# Editing an antibody Fv against an ArsD family protein

An aspartate set among the alanines and other hydrophobic residues of a helix marks this site on the target, an arsenic metallochaperone ArsD family protein from Rhodocyclales. All structures and outcomes here were computed, with binding judged from predicted interfaces rather than measured.

Target: MEKSVKKIQVFDSAQPTGSGADAGNLAVFADDLAWVAQQGYVVERFNHGLQPLAFAGNPIVKRELDSAGEAALPLIVLNGELALSGRYPNRDELARWMNGAPVPASECCSGGRCC

Starting Fv: VH: QVQLQESGPGLVQPSQSLSITCTVSGFSLASFAFHWVRQSPGKGLEWLGVIYSFDSLQYNAAFISRLSISKDNSKSQVFFKMNSLQTNDTAIYFCVRGGESSSNPEYWGQGTLVTVSA VL: DVLMTQTPLSLPVSLGDQASISCRSSQTLLHRNGNNYLEWYLQKPGQSPKLLIYKASNRASGVPDRFSGSGSGTDFTLKISRVEAADLGVYYCFQRLSNPATFGGGTKLEIK

Predicted complex (target, then binder):
């Protein structure tokens, strides 16, 4: 896989009620993905209830769903490879996948740290 | 300068569909999230849904069966469609751009009044 | 749905007074990343809402420093240190941690 192709694909359950406090959170992961997109990644995010064909059309997703069912979701595919199954990454994990880029203390500041 | 302007039908009959176009200027549409919010005397402010810069959608579950949000980056337009309107859908409808590095609703259009009357 | 309860419903003040508005949520808005997913808006008569405070305590661009937000978890406060005529209107809190995002019922800041 060429490292210059930078793509993250997220496959959510229809009703994200999975493990932990992050399940079903509206803004938390979406804000982190917006930050990832600003770093030049191609970001795609699919909901099983709204885009079922995107799940069926992805061999990695199909394999994981066939194996573990809904417990496989959310699925994170990074540059065409399975990166995470069953939970969302935090911003530190995303930064490490993007080759150790520093995580901003806040996405809300201009000109320095805030928030 | 960041500007958002909603354009809707004004008056709609019950059971009909509502379509609102939000035209934006002063920024690239592709870089931001867009929320839809309505305001009515009976229910106050209600969040309806969002389309993110990466085209992901989230809808308020109360509206998911009849709501569709989309956009056209080349036209600098965000679209809102809601089916099967009833009189309690009478409200001012807002298109709202999210922030630069956070998706919080930040820049509101002036809103468009939609009246649903038999 | 997360219920957002604002108090008071109406807050009469004299110009120059300090004003304090409370917002309480039925669920915590504090995520383990350290952020509170709560915003404050002001809607003046005949206008669209305008963002004042995001993530509980951060002033939006162009918002005067007499506005401050505080609180965490389920209990949040907006303070105005010296009320001016331009501050009159309805204040709303808003949470975006849980879907659906929800607004408070509003607090009307008005002259005595």
């Amino acid at each position: 896989m060429e490292k210059s192709v930078k793509k993250i694909q997220v496959f959510d359950s229809a009703q994200p009620t999975g493990s932990g406090a992050d399940a079903g959170n509206l803004a938390v992961f979406a804000d982190d993905l917006a930050w990832v997109a600003q770093q030049g990644y191609v970001v795609e995010r699919f909901n099983h209830g709204l885009q079922p064909l995107a799940f069926a059309g992805n061999p990695i997703v199909k394999r994981e769903l066939d194996s573990a069912g809904e417990a496989a979701l959310p699925l994170i595919v990074l540059n065409g490879e399975l990166a995470l199954s069953g939970r969302y990454p935090n911003r530190d994990e995303l930064a490490r996948w993007m080759n150790g880029a520093p995580v901003p203390a806040s996405e809300c500041c201009s000109g320095g740290r805030c928030c | 300068q960041v500007q958002l302007q909603e354009s809707g039908p004004g008056l709609v009959q019950p059971s009909q569909s509502l379509s609102i176009t939000c035209t934006v200027s002063g920024f690239s549409l592709a870089s931001f999230a867009f929320h839809w919010v309505r305001q009515s005397p009976g229910k106050g402010l209600e969040w309806l849904g969002v389309i993110y810069s990466f085209d992901s959608l989230q809808y308020n579950a109360a509206f998911i069966s009849r709501l569709s949000i989309s956009k056209d980056n080349s036209k600098s337009q965000v679209f809102f469609k809601m089916n099967s309107l009833q009189t309690n859908d009478t409200a001012i409808y807002f298109c709202v751009r999210g922030g630069e590095s956070s998706s919080n609703p930040e820049y509101w259009g002036q809103g468009t009044l939609v009246t649903v009357s038999a | 749905d997360v219920l957002m309860t604002q108090t008071p419903l109406s807050l009469p003040v004299s110009l120059g007074d300090q004003a304090s508005i409370s917002c309480r949520s039925s669920q915590t808005l504090l995520h383990r990343n350290g952020n509170n997913y709560l915003e404050w808006y002001l809607q003046k008569p005949g206008q669209s809402p305008k963002l004042l405070i995001y993530k509980a305590s951060n002033r939006a661009s162009g918002v005067p420093d007499r506005f401050s937000g505080s609180g965490s978890g389920t209990d949040f406060t907006l303070k105005i240190s010296r009320v001016e005529a331009a501050d009159l209107g309805v204040y709303y809190c808003f949470q975006r941690l849980s879907n659906p995002a929800t607004f408070g019922g509003g607090t009307k800041l008005e002259i005595k």

Numbering is sequential along each chain. Initially, heavy CDR-H3 and light Arg96 met that aspartate, target Asp31. Heavy CDR-H2 lay against target Leu26, Ala30 and an adjacent strand, while light CDR-L1 reached target Asp22 and Val28. Each step started from the best design so far.

## Heavy Ser103 to Thr and light Ser98 to Gln

Together, these edits were predicted to stabilize the complex. Heavy Thr103 kept serine's backbone and side-chain hydrogen bonds to target Asp31 and added packing against target Ala30, plausibly through its extra methyl group. Light residue 98 merely shifted a faint contact from target Leu26 to Asn25. Both edits were carried forward, their contributions unresolved.

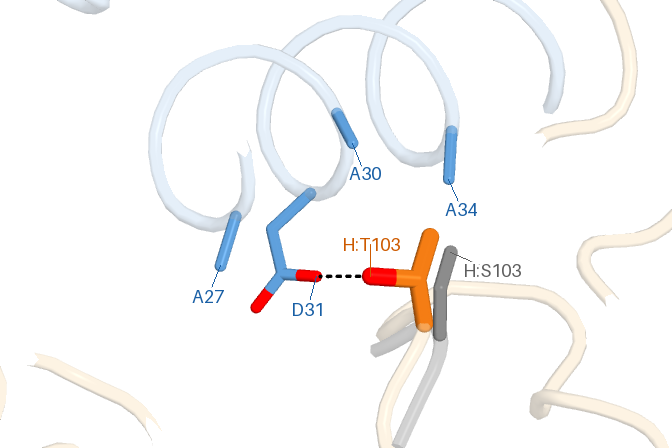
Heavy Ser103 to Thr near target Ala30 and Asp31, with the old side chain gray, the new one orange and target residues blue. The close-ups each come from a single predicted structure, whose polar contacts are dashed; a bond that most other predictions lack is treated as absent in the text.

## Light Asn33 to His

This edit was predicted to be harmless. Light Asn33 had grazed target Val28, whereas histidine packed against target Asn90, and light His31 gained packing on target Asp22. These additions brought no clear benefit, and the edit was not kept.

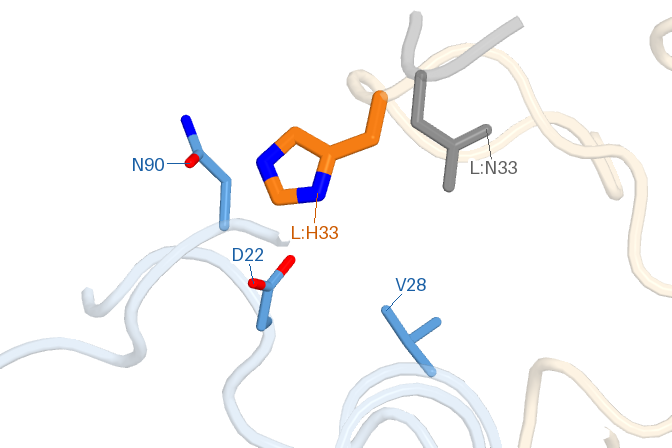
Light Asn33 to His with target Asp22, Val28 and Asn90.

## Heavy Thr103 to Lys and light Lys55 to Gln

The pair was predicted to be very harmful and was discarded. Heavy Lys103 kept only the backbone hydrogen bond to target Asp31 and packed on target Ala34 instead of Ala30. Light Gln55 removed a positive charge near target Arg91 but forfeited a salt bridge to Asp31. Heavy Ser102 also lost its bond to that aspartate, so the combined loss of its partners probably mattered.

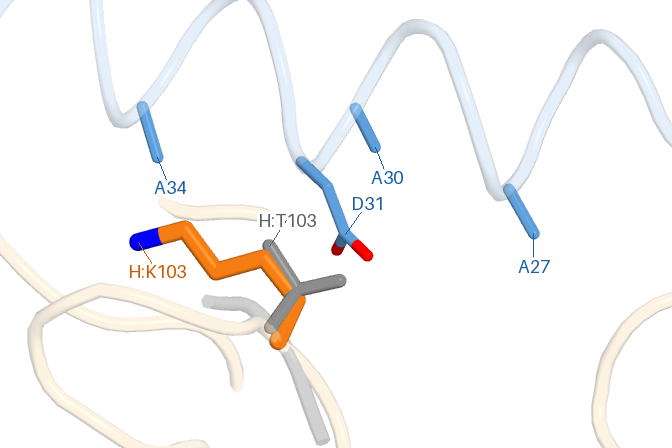
Heavy Thr103 to Lys beside target Ala30, Asp31 and Ala34.

## Heavy Ser101 to Gly and heavy Ser102 to Ala

Predictions showed these edits to be helpful, and both were kept. Heavy Gly101, like the serine, only brushed target Asp31, Ala34, Trp35 and Gln38. Heavy Ala102 gave up a hydrogen bond to Asp31. The contacts did not explain the gain, although smaller residues may have eased the loop's fit against the helix.

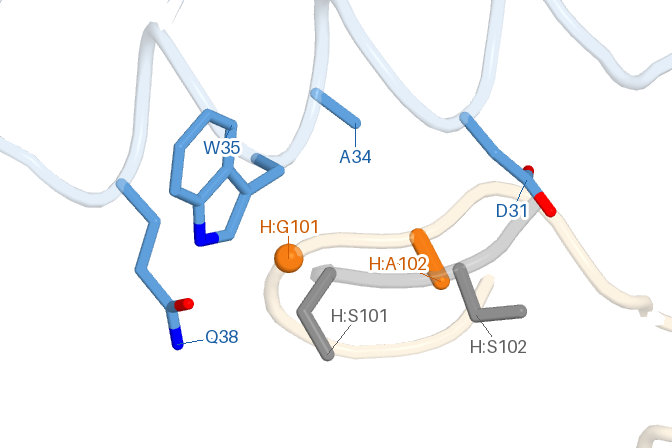
Heavy Ser101 to Gly and Ser102 to Ala facing target Asp31, Ala34, Trp35 and Gln38.

## Heavy Gly101 to Ser

Restoring serine was predicted to destabilize the complex. It made only marginal contacts, with target Asp31, Trp35, Gln38 and Arg91. This single edit showed that glycine was preferable alongside heavy Ala102, perhaps because it allows backbone conformations that other residues resist. Glycine stayed.

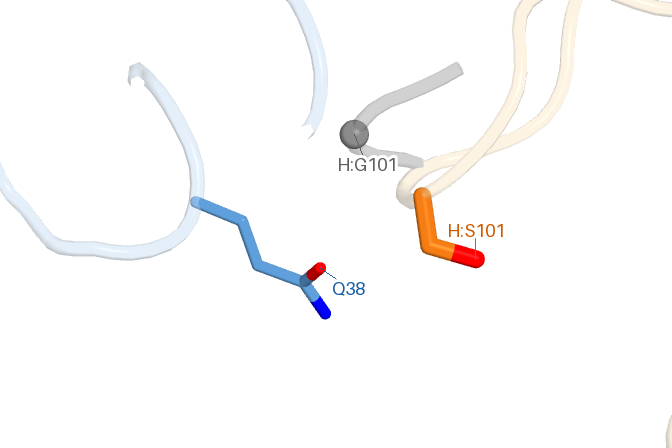
Heavy Gly101 to Ser near target Gln38, with the old binder laid onto the new pose.

## Light Tyr37 to Leu and light Leu97 to Phe

The predicted effect was neutral. Light Leu37 kept tyrosine's packing on target Val28 but lost Ala27. Light Phe97 packed on target Ala23 and Gly24, and its backbone hydrogen bond moved from target Leu26 to Gly24. Light His31 gained contacts with target Gly24 and Asn25, while heavy Trp47, Tyr52 and Gln58 lost theirs with Leu26. Gains and losses apparently balanced, and neither edit was retained.

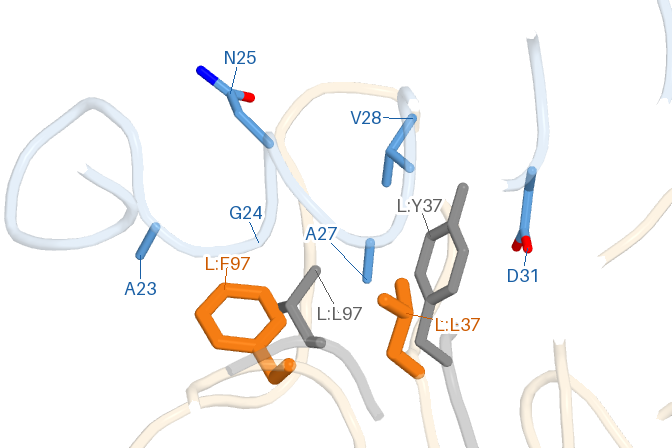
Light Tyr37 to Leu and Leu97 to Phe with target Ala23, Gly24, Ala27 and Val28.

## Heavy Tyr52 to Ile and heavy Gly101 to Tyr

A strongly destabilized complex was predicted, and the pair was dropped. Heavy Tyr52 had packed on target Ala30 and hydrogen-bonded to the backbone of target Leu26; the shorter, nonpolar isoleucine did neither. Heavy Phe54 also left Ala30. Heavy Tyr101 packed on target Gln38, and heavy Glu100 gained a backbone bond there, evidently without compensating. Either edit could have been responsible.

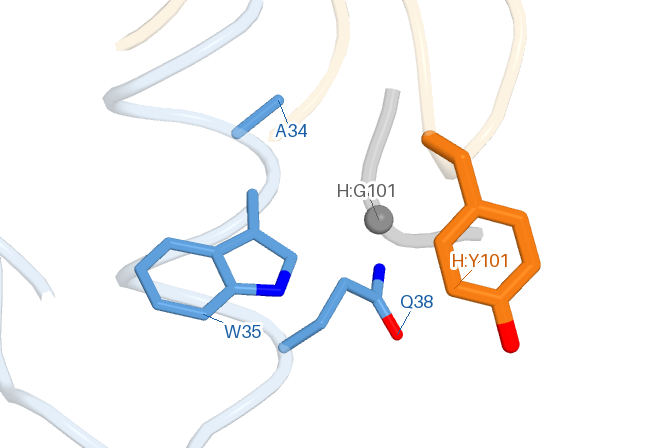
Heavy Gly101 to Tyr beside target Ala34, Trp35 and Gln38.

## Heavy Tyr52 to Arg and heavy Asn104 to Ser

These edits were predicted to be highly harmful. Heavy Arg52 still packed on target Ala30 but lost the bond to target Leu26, and heavy Ser104 lacked asparagine's slight contact with target Asp31. The pose shifted, costing further packing on Leu26 and Ala30. A flexible, charged side chain may suit this nonpolar patch less well than a ring, though that edit was not isolated. Neither was kept.

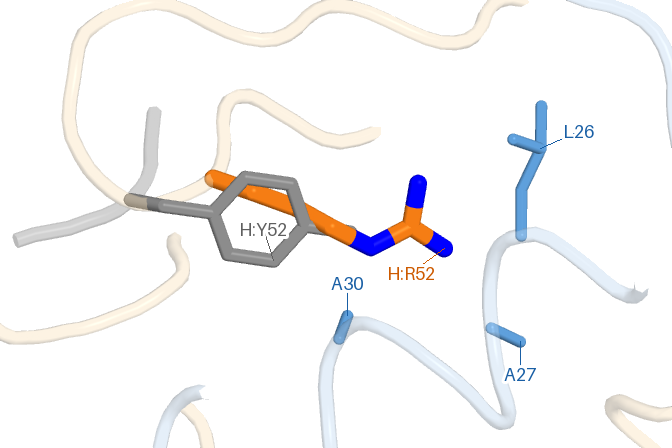
Heavy Tyr52 to Arg with target Leu26, Ala27 and Ala30.

## Heavy Glu100 to Pro and light Tyr37 to Arg

This combination was predicted to destabilize the complex and was set aside. Light Arg37 preserved packing on target Ala27 and Val28 and added a salt bridge to target Asp31. Heavy Pro100, like glutamate, only skimmed target Gln38. The pose moved, exchanging several contacts. Proline may have constrained CDR-H3, or arginine may have crowded an aspartate already paired with light Arg96.

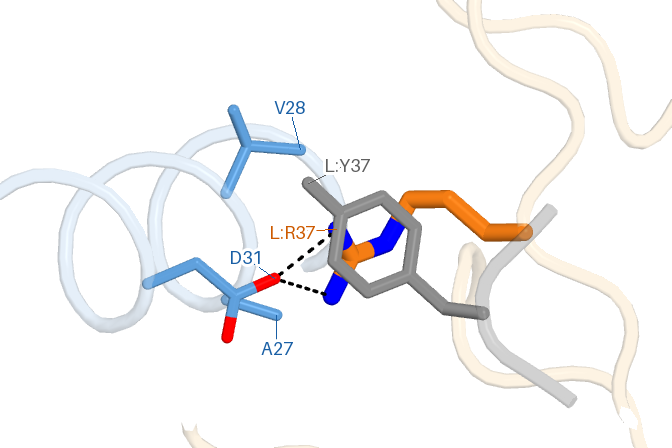
Light Tyr37 to Arg with target Ala27, Val28 and Asp31.

## Light Arg96 to Leu

On its own, this edit was predicted to be severely harmful. Light Arg96 had formed a salt bridge with target Asp31, packed on target Ala27 and hydrogen-bonded to its backbone. With leucine, no reliable binding arrangement emerged. Leucine cannot pair with a carboxylate, suggesting that the salt bridge anchored the complex. Arginine was retained.

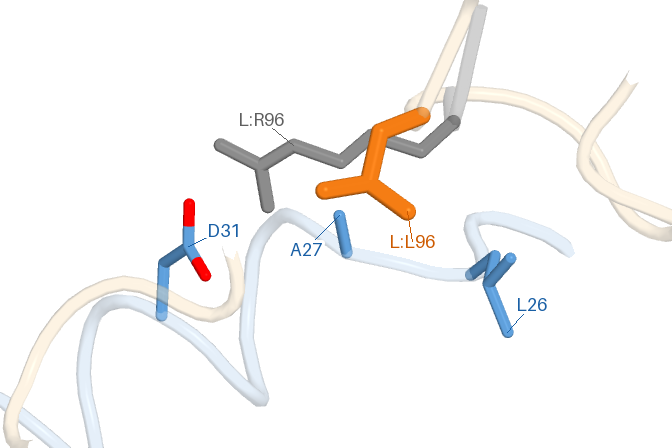
Light Arg96 to Leu near target Leu26, Ala27 and Asp31, with the variant laid onto the earlier design's pose.

## Heavy Gly101 to Arg and light Pro100 to Asn

The two edits were predicted to be harmful and were not adopted. Heavy Arg101 reached target Ser106, while light residue 100 made no lasting target contact in either form. As the pose shifted, hydrogen bonds from heavy Tyr52 to target Leu26 and from light His31 to target Asp22 disappeared. Replacing glycine may have disturbed CDR-H3, but losing proline could also have loosened CDR-L3.

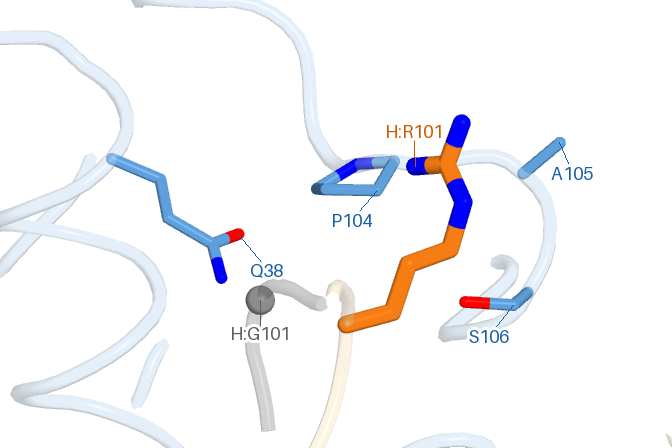
Heavy Gly101 to Arg near target Gln38 and Ser106, with the old binder laid onto the new pose.

## Light Tyr37 to Phe and light Leu97 to Asp

Marked destabilization of the complex was predicted, so both were discarded. Light Phe37 preserved packing on target Ala27 and Val28, but light Asp97 lost the backbone bond to target Leu26. Light His31 and Lys55 lost their interactions with target Asp22 and Asp31, respectively, and heavy Phe54 left target Ala30. A negative charge near an already acidic surface was the likelier, though unproven, cause.

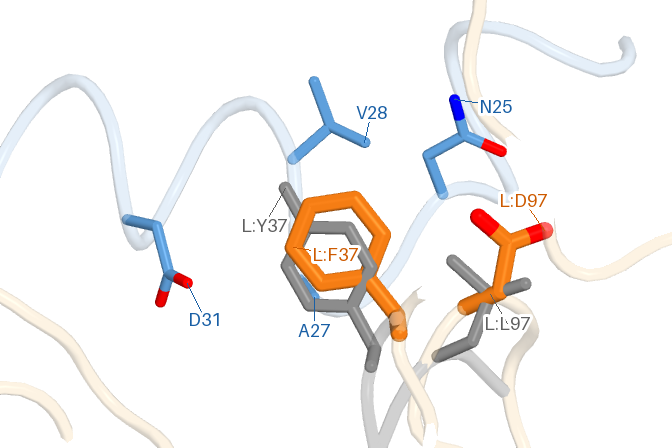
Light Tyr37 to Phe and Leu97 to Asp with target Asn25, Ala27, Val28 and Asp31.

## Heavy Gly101 to Arg and light Arg32 to Ser

This pair was predicted to be harmful. Light Ser32 lost arginine's salt bridge to target Asp22, and heavy Arg101 only grazed target Gln38. The pose shifted, shedding heavy-chain contacts with target Leu26 and Ala30. Both the lost charge pair and the lost glycine may have contributed, and neither edit was kept.

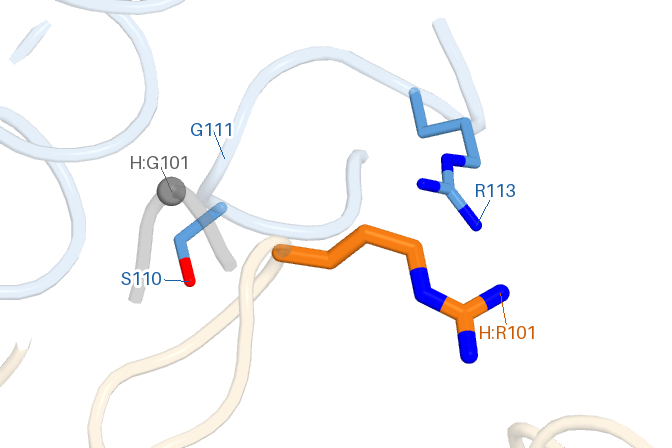
Heavy Gly101 to Arg near target Ser110, Gly111 and Arg113, with the old binder laid onto the new pose.

## Heavy Ser53 to Pro

Proline was predicted to stabilize the complex and was kept. Serine had made no persistent target contact, and proline only brushed target Ala34. However, the pose shifted: heavy Tyr52, Phe54 and Thr103 gained packing on target Ala27, Ala37 and Asp31, respectively. Heavy Trp47 and Tyr52 released target Leu26, and Phe54 left Ala30. Proline may have acted indirectly, stiffening CDR-H2 in a favorable shape.

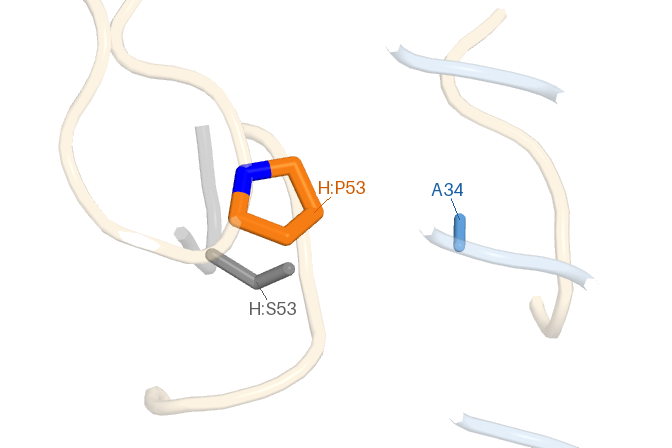
Heavy Ser53 to Pro beside target Ala34, with the old binder laid onto the new pose.

## The resulting design

The best design overall carried heavy Pro53, Gly101, Ala102 and Thr103 with light Gln98. Its interface was confidently modelled, and it was predicted to be far more stable than the starting complex.

Final Fv: VH: QVQLQESGPGLVQPSQSLSITCTVSGFSLASFAFHWVRQSPGKGLEWLGVIYPFDSLQYNAAFISRLSISKDNSKSQVFFKMNSLQTNDTAIYFCVRGGEGATNPEYWGQGTLVTVSA VL: DVLMTQTPLSLPVSLGDQASISCRSSQTLLHRNGNNYLEWYLQKPGQSPKLLIYKASNRASGVPDRFSGSGSGTDFTLKISRVEAADLGVYYCFQRLQNPATFGGGTKLEIK

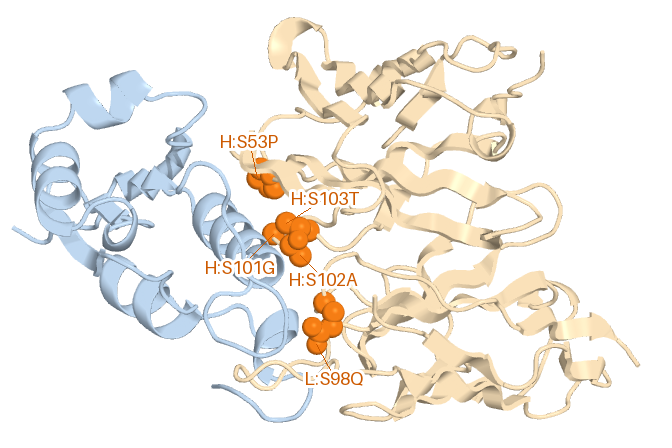
The whole final complex, with the target pale blue, the binder pale orange and side chains that differ from the start as orange spheres.

## What the target wants from a binder

The predictions favored meeting target Asp31 with a positive side chain at light 96 and a small hydroxyl-bearing one at heavy 103. They also favored aromatic cover for the helix and strand: heavy Tyr52 on target Ala27 and Ala30, and heavy Phe54 on target Leu33, Ala37, Val43 and Arg45. Proline at heavy 53 and glycine at heavy 101 probably helped through loop shape.

In the final model, light His31, Arg32 and residues 97 to 99 held the target loop from Ser19 to Asn25, largely through backbone hydrogen bonds and packing. Light 97 appeared to suit a hydrophobic side chain, while contacts with target Leu26 were replaceable.

The predictions most clearly disfavored removing light Arg96 or adding a side chain at heavy 101. Paired edits also cautioned against replacing heavy Tyr52, placing an acid at light 97 or stripping several partners from target Asp31 at once.